Interviewer: Which surface of the target does this antibody cover?

Designer: An acidic face of dihydroneopterin aldolase from Halobacteriales, where strands carrying a few exposed valines run alongside helices. The structures and binding effects we discuss are all computed, not measured.

Interviewer: The target sequence is: MEPTTRDAACFEAGIKFGALYHQFAGTPVSPESADSLERAIEESIENQPSCESVEVDILTDKLEDEIEHGYTELTGRYMEVEIVIDHEGTEVVTKMEMEDGYPLMKIESVRKE

The starting Fv, heavy and light, is: VH: QVQLQESGPGLVKPSETLSLTCTVSGFSVWVYIYHWVRQAPGKGLEWLGVIDRDEDTLYNTPFTSRLTISVDTSKNQFSLKLSSVTAADTAVYYCARRVLRKGFHWGQGTLVTVSS VL: EIVLTQSPDFQSVTPKEKVTITCRASQSVGNLLHWYQQKPDQSPKLLIKHANRRLSGIPSRFSGSGSGTDFTLTINSLEAEDAATYYCQQVYTSAHTFGQGTKLEIK

The predicted pose of the binder on its target:
């Protein structure tokens, strides 16, 4: 079975999540730095091909339980992410949020323009 | 940057249907989750309802029999219809976009007056 | 259905004073509560998200606290420009409902 444009768009979304996690996991973060880090992540990933938008919400209440010396390391446990991909007219909306103690990446919807 | 603009008639007669649209610019309308909120003159904010990406809706309980929220992807708009209006439905109507749990991004609001 | 009840409904305040506004939820909303400021003829402006996280550009005199069912917005040295109506909003459910509002006026 030949891969479809839909398959390719969903694969691009996975690539964008992988890039986001690889580039920013382990980054020092505090409640005070969270807003600027959100913007840095969003702008970095939005510049990539097929990427329409990236929204990041760093969950500062969860950071406070783990902070030592005024910061902790960013992981998927401390953020929610939404990525919109437009690949050859197919739009994919994906989200990462905590489910059962795990930061789960899911495709929310796929639509052809 | 996504922008929202409400539009519709400013005056509606009692017992008729109030119909408003919210035009979305910057992204495809279906990409986000949208809410309608209203505010009667001198009163507080009243949440009316939400439509998600699957076009599933949830309405505030007092409005479940009169309210319809829908999406028109060909015009990049979503809309509100409120049937059987009375003077109590006079309000500024806001459309809003939700981004994760980061709060609403609001339109400018449009006043609708229900009067004979 | 989650009902948010604010207190007080109205308060006339003197500049430089500390102001406290409360919001009580009919059931727990965790920390999923926001505070908005609204001035006449303007859309509401988000001040505090997730109970206690002040947004960039919001003066440090604003702070939020609480969790579960009881929440507080504090203005720690009121300025004349803070005269406005303040709303809490829960985002725990899909029905992102609001409190009835608290109007602050300058004496």
């Amino acid at each position: 079975m030949e891969p479809t444009t839909r398959d390719a768009a969903c694969f691009e979304a996975g690539i964008k999540f992988g890039a986001l996690y690889h580039q920013f996991a382990g980054t020092p973060v505090s409640p005070e730095s969270a807003d600027s880090l959100e913007r840095a992540i969003e702008e970095s990933i939005e510049n990539q091909p097929s990427c329409e938008s990236v929204e990041v919400d760093i969950l500062t209440d969860k950071l406070e339980d783990e902070i030592e010396h005024g910061y902790t390391e960013l992981t998927g446990r401390y953020m929610e992410v939404e990525i919109v991909i437009d690949h050859e007219g197919t739009e994919v909306v994906t989200k990462m949020e905590m489910e059962d103690g795990y930061p789960l990446m899911k495709i929310e919807s796929v639509r052809k323009e | 940057q996504v922008q929202l603009q409400e539009s519709g008639p400013g005056l509606v007669k009692p017992s008729e249907t109030l119909s408003l649209t919210c035009t979305v610019s910057g992204f495809s309308v279906w990409v986000y989750i949208y809410h309608w909120v209203r505010q009667a003159p001198g009163k507080g904010l009243e949440w009316l309802g939400v439509i998600d990406r699957d076009e599933d809706t949830l309405y505030n309980t007092p409005f479940t029999s009169r309210l319809t929220i829908s999406v028109d992807t060909s015009k990049n708009q979503f809309s509100l219809k409120l049937s059987s209006v009375t003077a109590a439905d006079t309000a500024v109507y806001y459309c809003a976009r939700r981004v994760l749990r980061k709060g609403f991004h609001w339109g400018q609001g449009t006043l609708v007056t229900v009067s004979s | 259905e989650i009902v948010l009840t604010q207190s007080p409904d109205f308060q006339s305040v003197t500049p430089k004073e500390k102001v406290t506004i409360t919001c009580r939820a009919s059931q727990s909303v965790g920390n999923l509560l926001h505070w908005y400021q609204q001035k006449p003829d303007q859309s509401p402006k988000l001040l505090i998200k997730h109970a206690n996280r002040r947004l960039s550009g919001i003066p440090s005199r604003f702070s939020g606290s609480g969790s579960g069912t009881d929440f507080t917005l504090t203005i720690n040295s009121l300025e004349a420009e803070d005269a406005a109506t303040y709303y809490c909003q829960q985002v725990y459910t899909s029905a992102h409902t609001f409190g009835q509002g608290t109007k602050l006026e300058i004496k």

How do we refer to them?

Designer: Numbering is sequential along each chain, without an antibody scheme. Each mutant is compared with the parent sequence, meaning the best design so far.

Interviewer: Is heavy V to Y at position 31, with light S to G at position 56, expected to enhance or reduce affinity?

Designer: It is expected to reduce it, so the parent stays. Heavy V31 rests against target V84, while light S56 only grazes target D35. Tyrosine may be too bulky there, but the mutant cannot be placed reliably, and either mutation could be responsible.

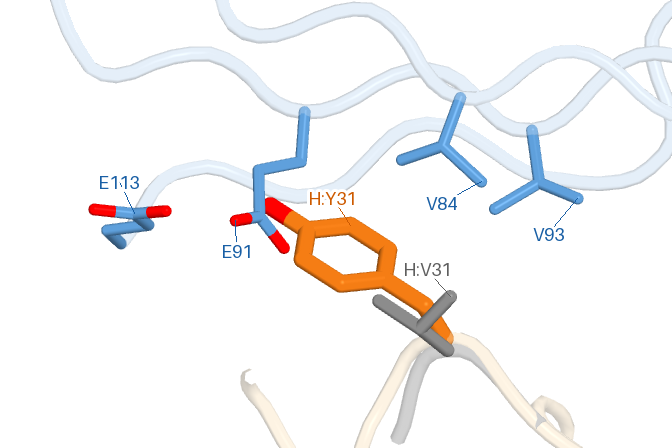
Heavy V to Y at position 31, overlaid on the parent pose, with the old side chain gray, the new one orange, and target V84, E91 and V93 blue. Here and below, any dashes link polar atoms that lie close in one sampled model; the discussion ignores those that don't recur across predictions.

Interviewer: Could heavy Y to D at position 32, with light R to H at position 53, weaken the interaction?

Designer: Yes, it is predicted to. Heavy Y32 hydrogen-bonds to target S53, and light R53 forms salt bridges with target D35, E38 and D57. The new contacts are uncertain, but making the binder more negative plausibly works against this acidic surface.

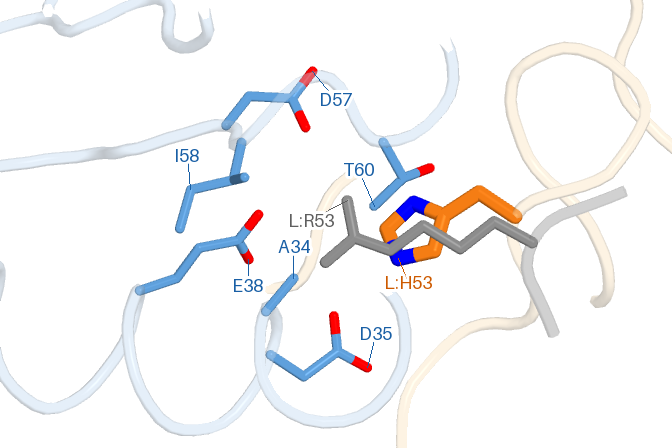
Light R to H at position 53, overlaid near target D35, E38 and D57.

Interviewer: Quick check on heavy F to Q at position 27 plus heavy W to T at position 30: gain, loss, or wash?

Designer: A predicted loss. In the first heavy loop, F27 lies against target E52 and S53, while W30 covers target V93 and R111 and hydrogen-bonds to E91. No dependable pose emerges; removing both rings probably sacrifices packing.

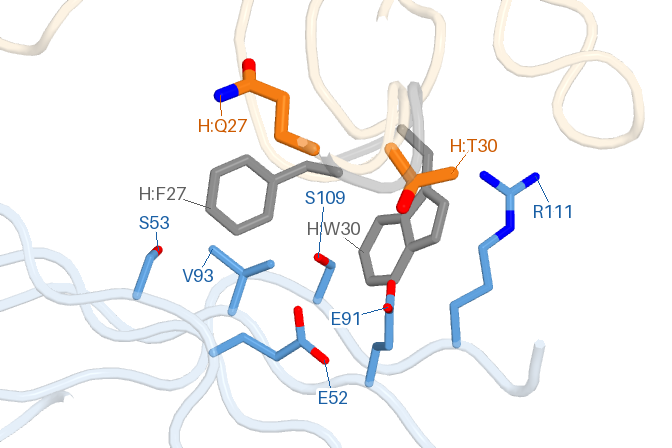
Heavy F to Q at position 27 and W to T at position 30, overlaid near target E52, S53, E91 and V93.

Interviewer: Would you keep or drop heavy R to K at position 97 with heavy R to N at position 101?

Designer: Keep it; predicted binding improves, and this becomes the parent sequence. Heavy R97 has no stable target contact, whereas K97 forms a salt bridge with target E55. Heavy position 101 stays peripheral. Elsewhere, heavy R53 gains a backbone hydrogen bond to target R111, and heavy V99 loses its packing against target E55. The new bridge may explain the gain, though neither mutation appears alone.

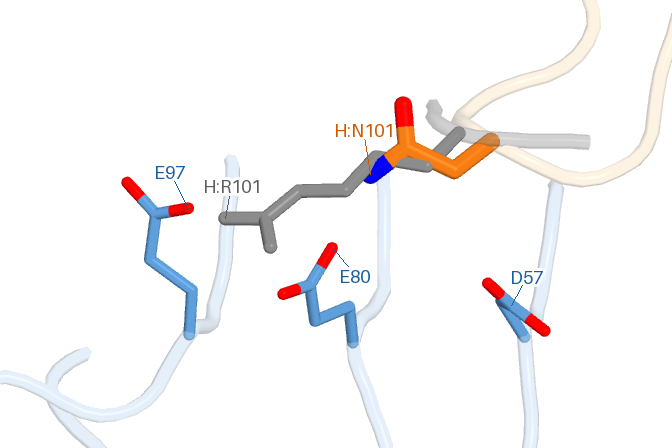
Heavy R to N at position 101, near target D57 and E80.

Interviewer: Should heavy K to R at position 102, with light R to Q at position 53, raise or lower affinity?

Designer: It is expected to lower it sharply. Heavy K102 pairs with target E38 and E42 and hydrogen-bonds to the backbone of V56. Light R53 pairs with target D35 and E38. Both sites face the same acidic helix, but without a reliable pose I cannot divide the blame.

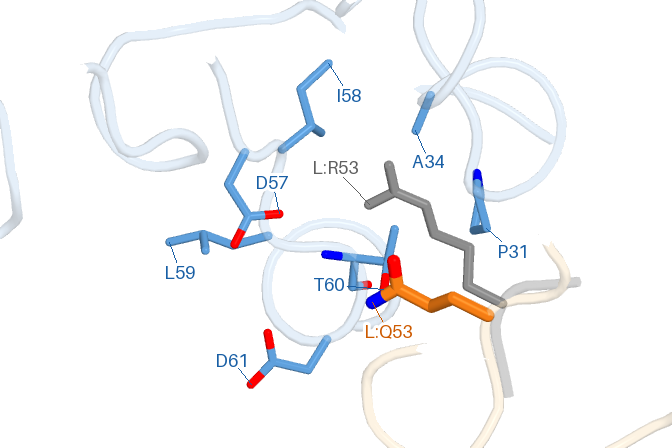
Light R to Q at position 53, overlaid near target A34, I58 and T60.

Interviewer: Could light S to G at position 56 weaken binding on its own?

Designer: Yes, modelled binding weakens. The serine brushes target D35, and glycine brushes D35 and R39, so the contacts don't explain the result.

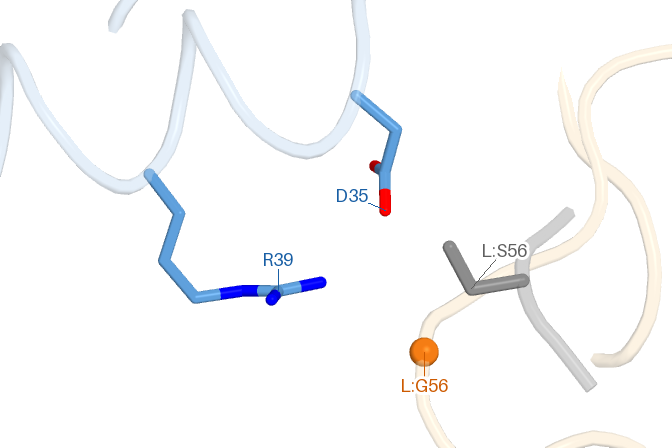
Light S to G at position 56, near target D35 and R39.

Interviewer: Heavy Y to W at position 32 with heavy K to R at position 102: gain, loss, or wash?

Designer: A large predicted loss, with the pose unresolved. Tryptophan lacks the hydroxyl that heavy Y32 offers target S53. Arginine keeps the charge of heavy K102, but its broad, flat tip may fit poorly among target E38, E42 and the V56 backbone.

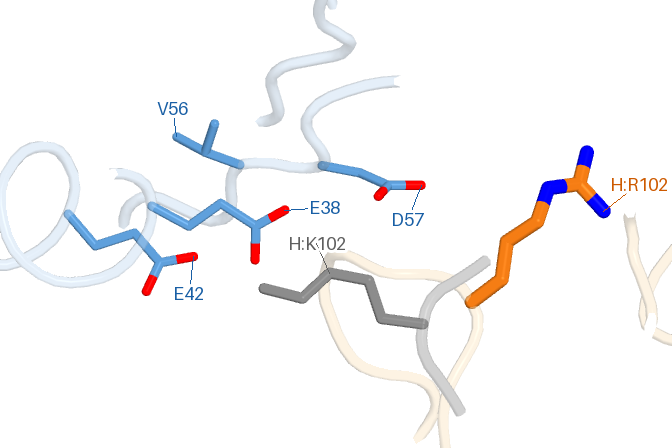
Heavy K to R at position 102, overlaid near target E38, E42 and V56.

Interviewer: Keep or drop heavy V to G at position 31 with heavy R to P at position 53?

Designer: Drop it; computed binding suffers badly. Heavy V31 sits against target V84 and V93, and heavy R53 forms a salt bridge with target E82. The mutant's placement is uncertain, but glycine has no side chain to pack, and proline removes the charge and may distort the loop.

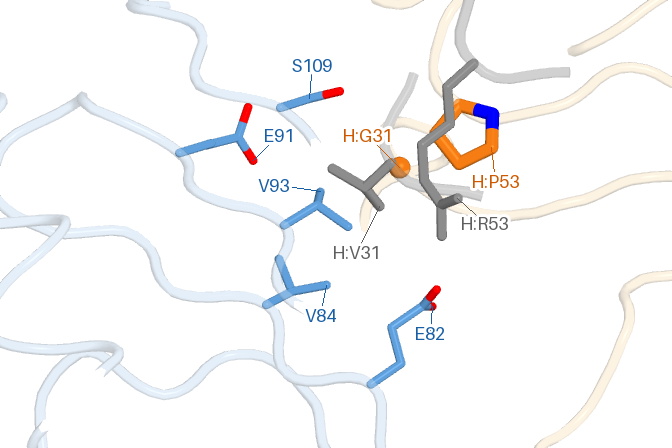
Heavy V to G at position 31 and R to P at position 53, overlaid near target E82, V84 and V93.

Interviewer: Is heavy Y to F at position 32, with light N to Y at position 31, expected to enhance or reduce affinity?

Designer: Expected to enhance it, so both mutations join the parent sequence. Heavy F32 gives up the hydrogen bond to target S53 and makes only glancing contact. Light Y31 keeps the packing against target D61 and adds a hydrogen bond to E64. That longer reach may help, though the two effects cannot be separated.

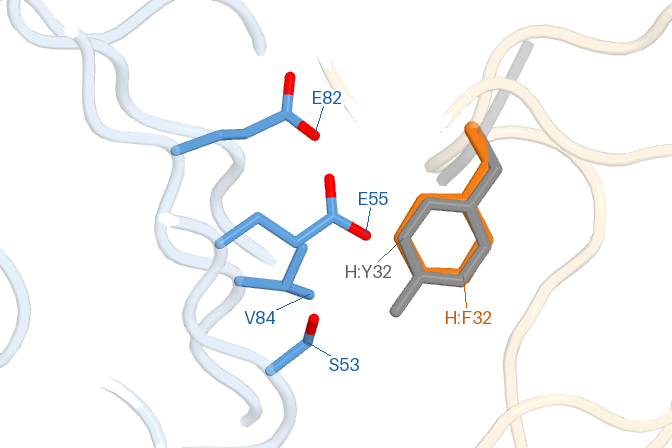
Heavy Y to F at position 32, near target S53, E55, E82 and V84.

Interviewer: Could heavy R to K at position 53, with heavy L to K at position 100, weaken the interaction?

Designer: Yes, greatly, in the prediction. Heavy R53 reaches target E82 and V93, and heavy L100 lies along the target strand from E55 to D57. There is no trustworthy new pose, but lysine might fall short at the first site and pack poorly at the second.

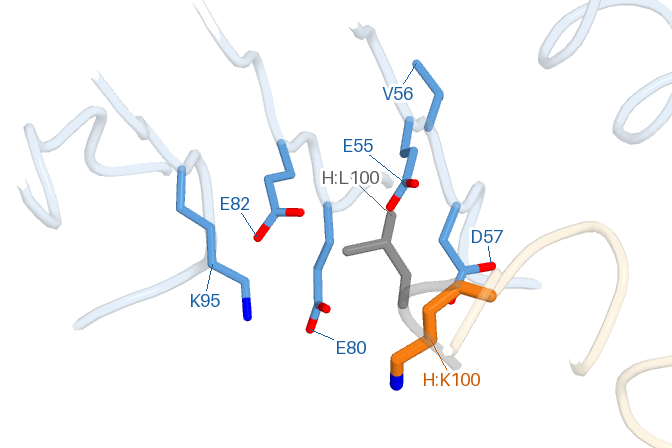
Heavy L to K at position 100, overlaid near target E55, V56 and D57.

Interviewer: Quick check on heavy F to N at position 27: gain, loss, or wash?

Designer: A large computed loss. Packing against target E52 and S53 gives way to a hydrogen bond with E52. An exposed hydrogen bond competes with water, so it probably cannot repay the loss of the ring.

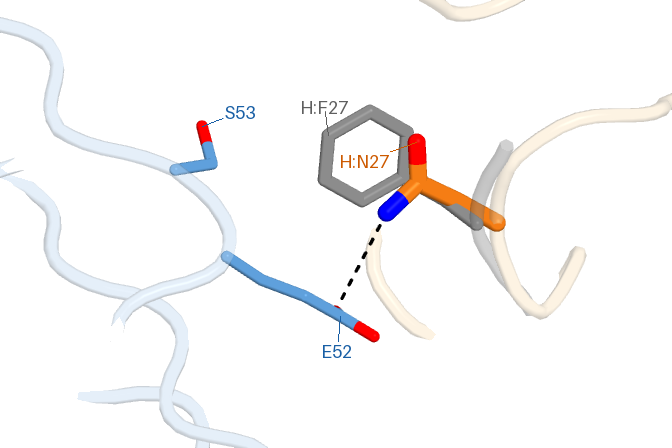
Heavy F to N at position 27, near target E52 and S53.

Interviewer: Would you keep heavy W to F at position 30 with heavy K to R at position 102?

Designer: Drop it; predicted binding falls steeply, and the pose is unclear. Heavy W30 spans target V93 and S109 through R111, and donates a hydrogen bond to E91 that phenylalanine cannot. Arginine may again disturb the salt bridges of heavy K102, although it is never the only change.

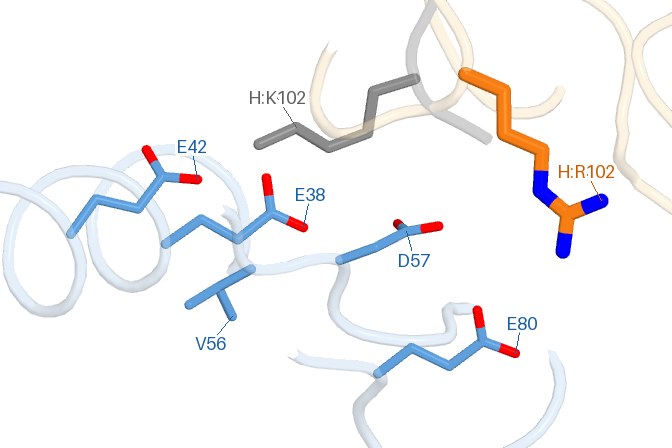
Heavy K to R at position 102, overlaid near target E38, E42 and D57.

Interviewer: Should light R to Q at position 53, by itself, raise or lower affinity?

Designer: It is expected to raise it, giving a new parent sequence. Glutamine loses the salt bridge to target E38, keeps the hydrogen bonds to T60 and the I58 backbone, and nestles against P31 and A34. Heavy L100, heavy N101 and light Y31 gain contacts with target E82, D57 and T60, respectively. Perhaps the shorter side chain lets the loops settle closer. This also casts more suspicion on its earlier partner, arginine at heavy position 102, although the parent differs.

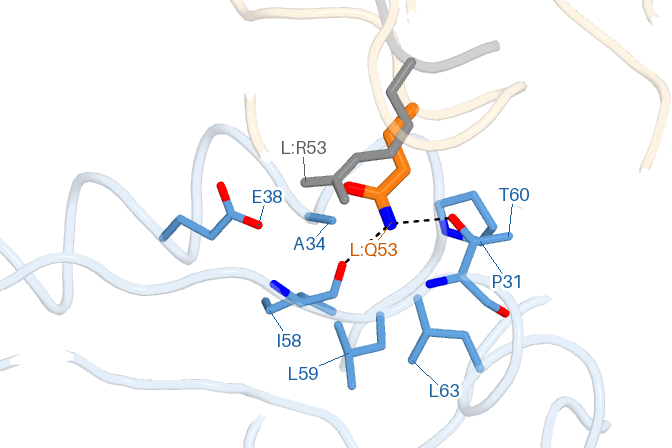
Light R to Q at position 53, near target P31, A34, I58 and T60.

Interviewer: Could heavy F to L at position 27, with heavy R to K at position 53, weaken binding?

Designer: Yes, modelled binding is far weaker. Leucine may cover target E52 and S53 less well than a ring, and lysine may not reproduce arginine's hold on target E82 and V93. With the pose in doubt, both remain guesses.

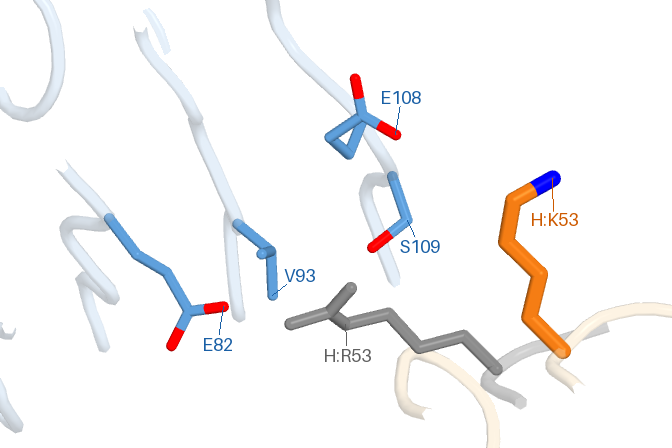
Heavy R to K at position 53, near target E82 and V93.

Interviewer: Heavy L to H at position 100: gain, loss, or wash?

Designer: A large predicted loss. The leucine fits against target E55, V56, D57 and E82, whereas histidine yields no settled arrangement. Despite the surrounding acids, this spot seems to prefer an aliphatic group lying against their carbon atoms.

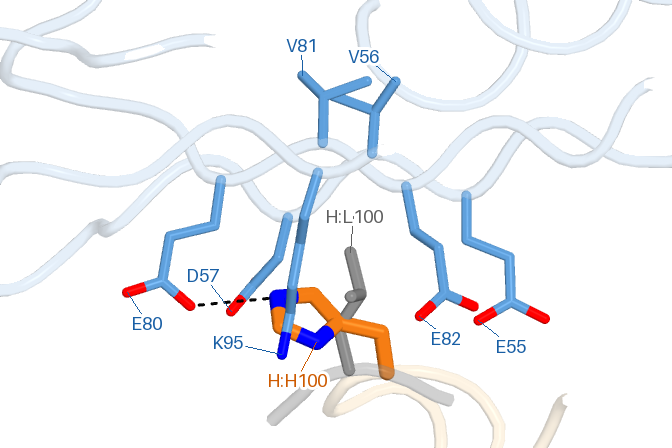
Heavy L to H at position 100, near target E55, V56, D57 and E82.

Interviewer: Keep or drop light H to T at position 50 with light L to R at position 55?

Designer: Drop it; expected binding suffers severely. Light H50 hydrogen-bonds to target D57 and T60, while threonine only skims T60. Light R55 replaces leucine's packing against target D35 with a salt bridge, and light K49 gains one with target D57, but heavy V99, heavy N101 and light Y31 lose contacts. Added charge pairs apparently cannot make up for the lost fit.

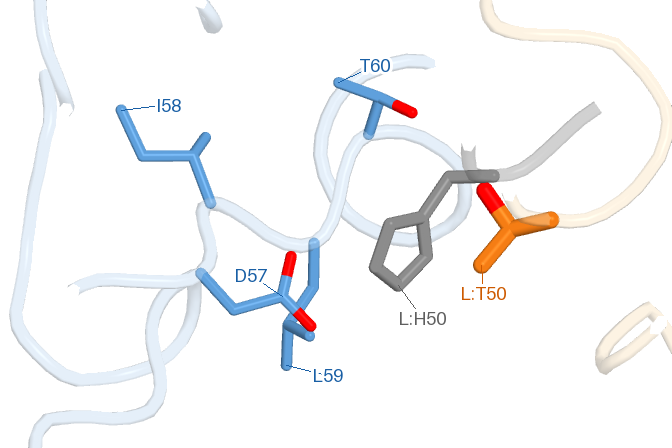
Light H to T at position 50, near target D57 and T60.

Interviewer: Is heavy W to D at position 30 expected to enhance or reduce affinity?

Designer: Expected to reduce it greatly. The tryptophan covers target E91, V93, S109 and R111. The mutant has no convincing pose; aspartate presumably forfeits that coverage and repels target E91, to which tryptophan hydrogen-bonds.

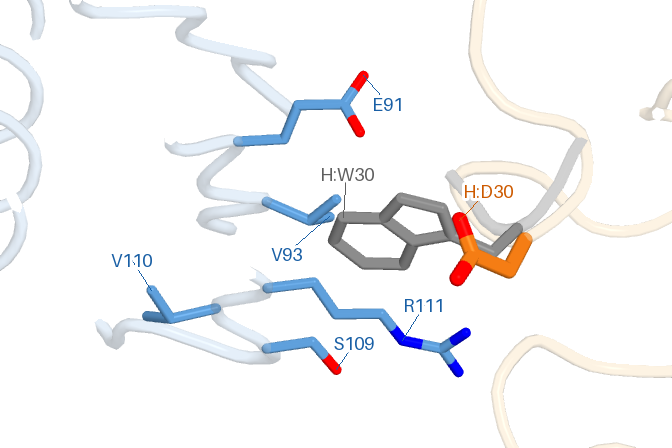
Heavy W to D at position 30, overlaid near target E91, V93 and R111.

Interviewer: Which design ranks best overall?

Designer: The one carrying heavy F32, K97 and N101 with light Y31 and Q53. It is predicted to bind far better than the start, with a confidently modelled interface.

Its sequence is: VH: QVQLQESGPGLVKPSETLSLTCTVSGFSVWVFIYHWVRQAPGKGLEWLGVIDRDEDTLYNTPFTSRLTISVDTSKNQFSLKLSSVTAADTAVYYCAKRVLNKGFHWGQGTLVTVSS VL: EIVLTQSPDFQSVTPKEKVTITCRASQSVGYLLHWYQQKPDQSPKLLIKHANQRLSGIPSRFSGSGSGTDFTLTINSLEAEDAATYYCQQVYTSAHTFGQGTKLEIK

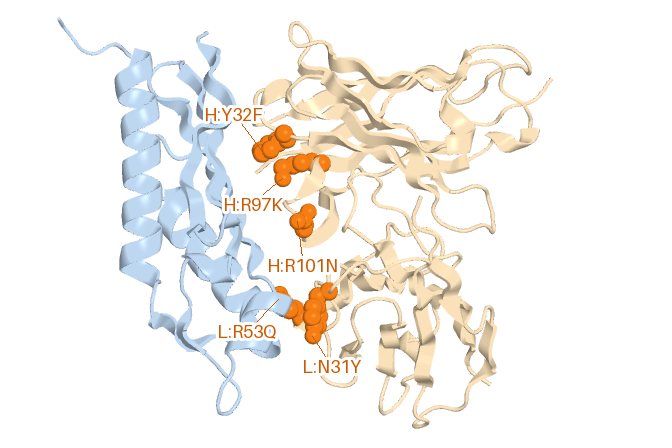
The final complex, with the target pale blue, the binder pale orange and side chains differing from the start as orange spheres.

Interviewer: What does this target want from a binder?

Designer: Over the strands, the predictions favor aromatic rings at heavy F27 and W30 and an aliphatic side chain at heavy L100. A single polar replacement at each is very costly.

They also favor precisely placed positive charges: heavy K97 at target E55, heavy R53 at target E82, and heavy K102 at target E38 and E42, although that evidence comes from paired mutations.

Toward the helices, they favor close fit and hydrogen bonding: neutral light Q53 by target I58 and T60, light H50 by target D57, aromatic light Y31 against target D61 and E64, and light S56, which in the best design hydrogen-bonds to target D35 and S36.

They argue against shrinking the aromatic anchors, introducing acids into the first heavy loop, treating lysine and arginine as interchangeable, and adding positive charge merely because the target is acidic.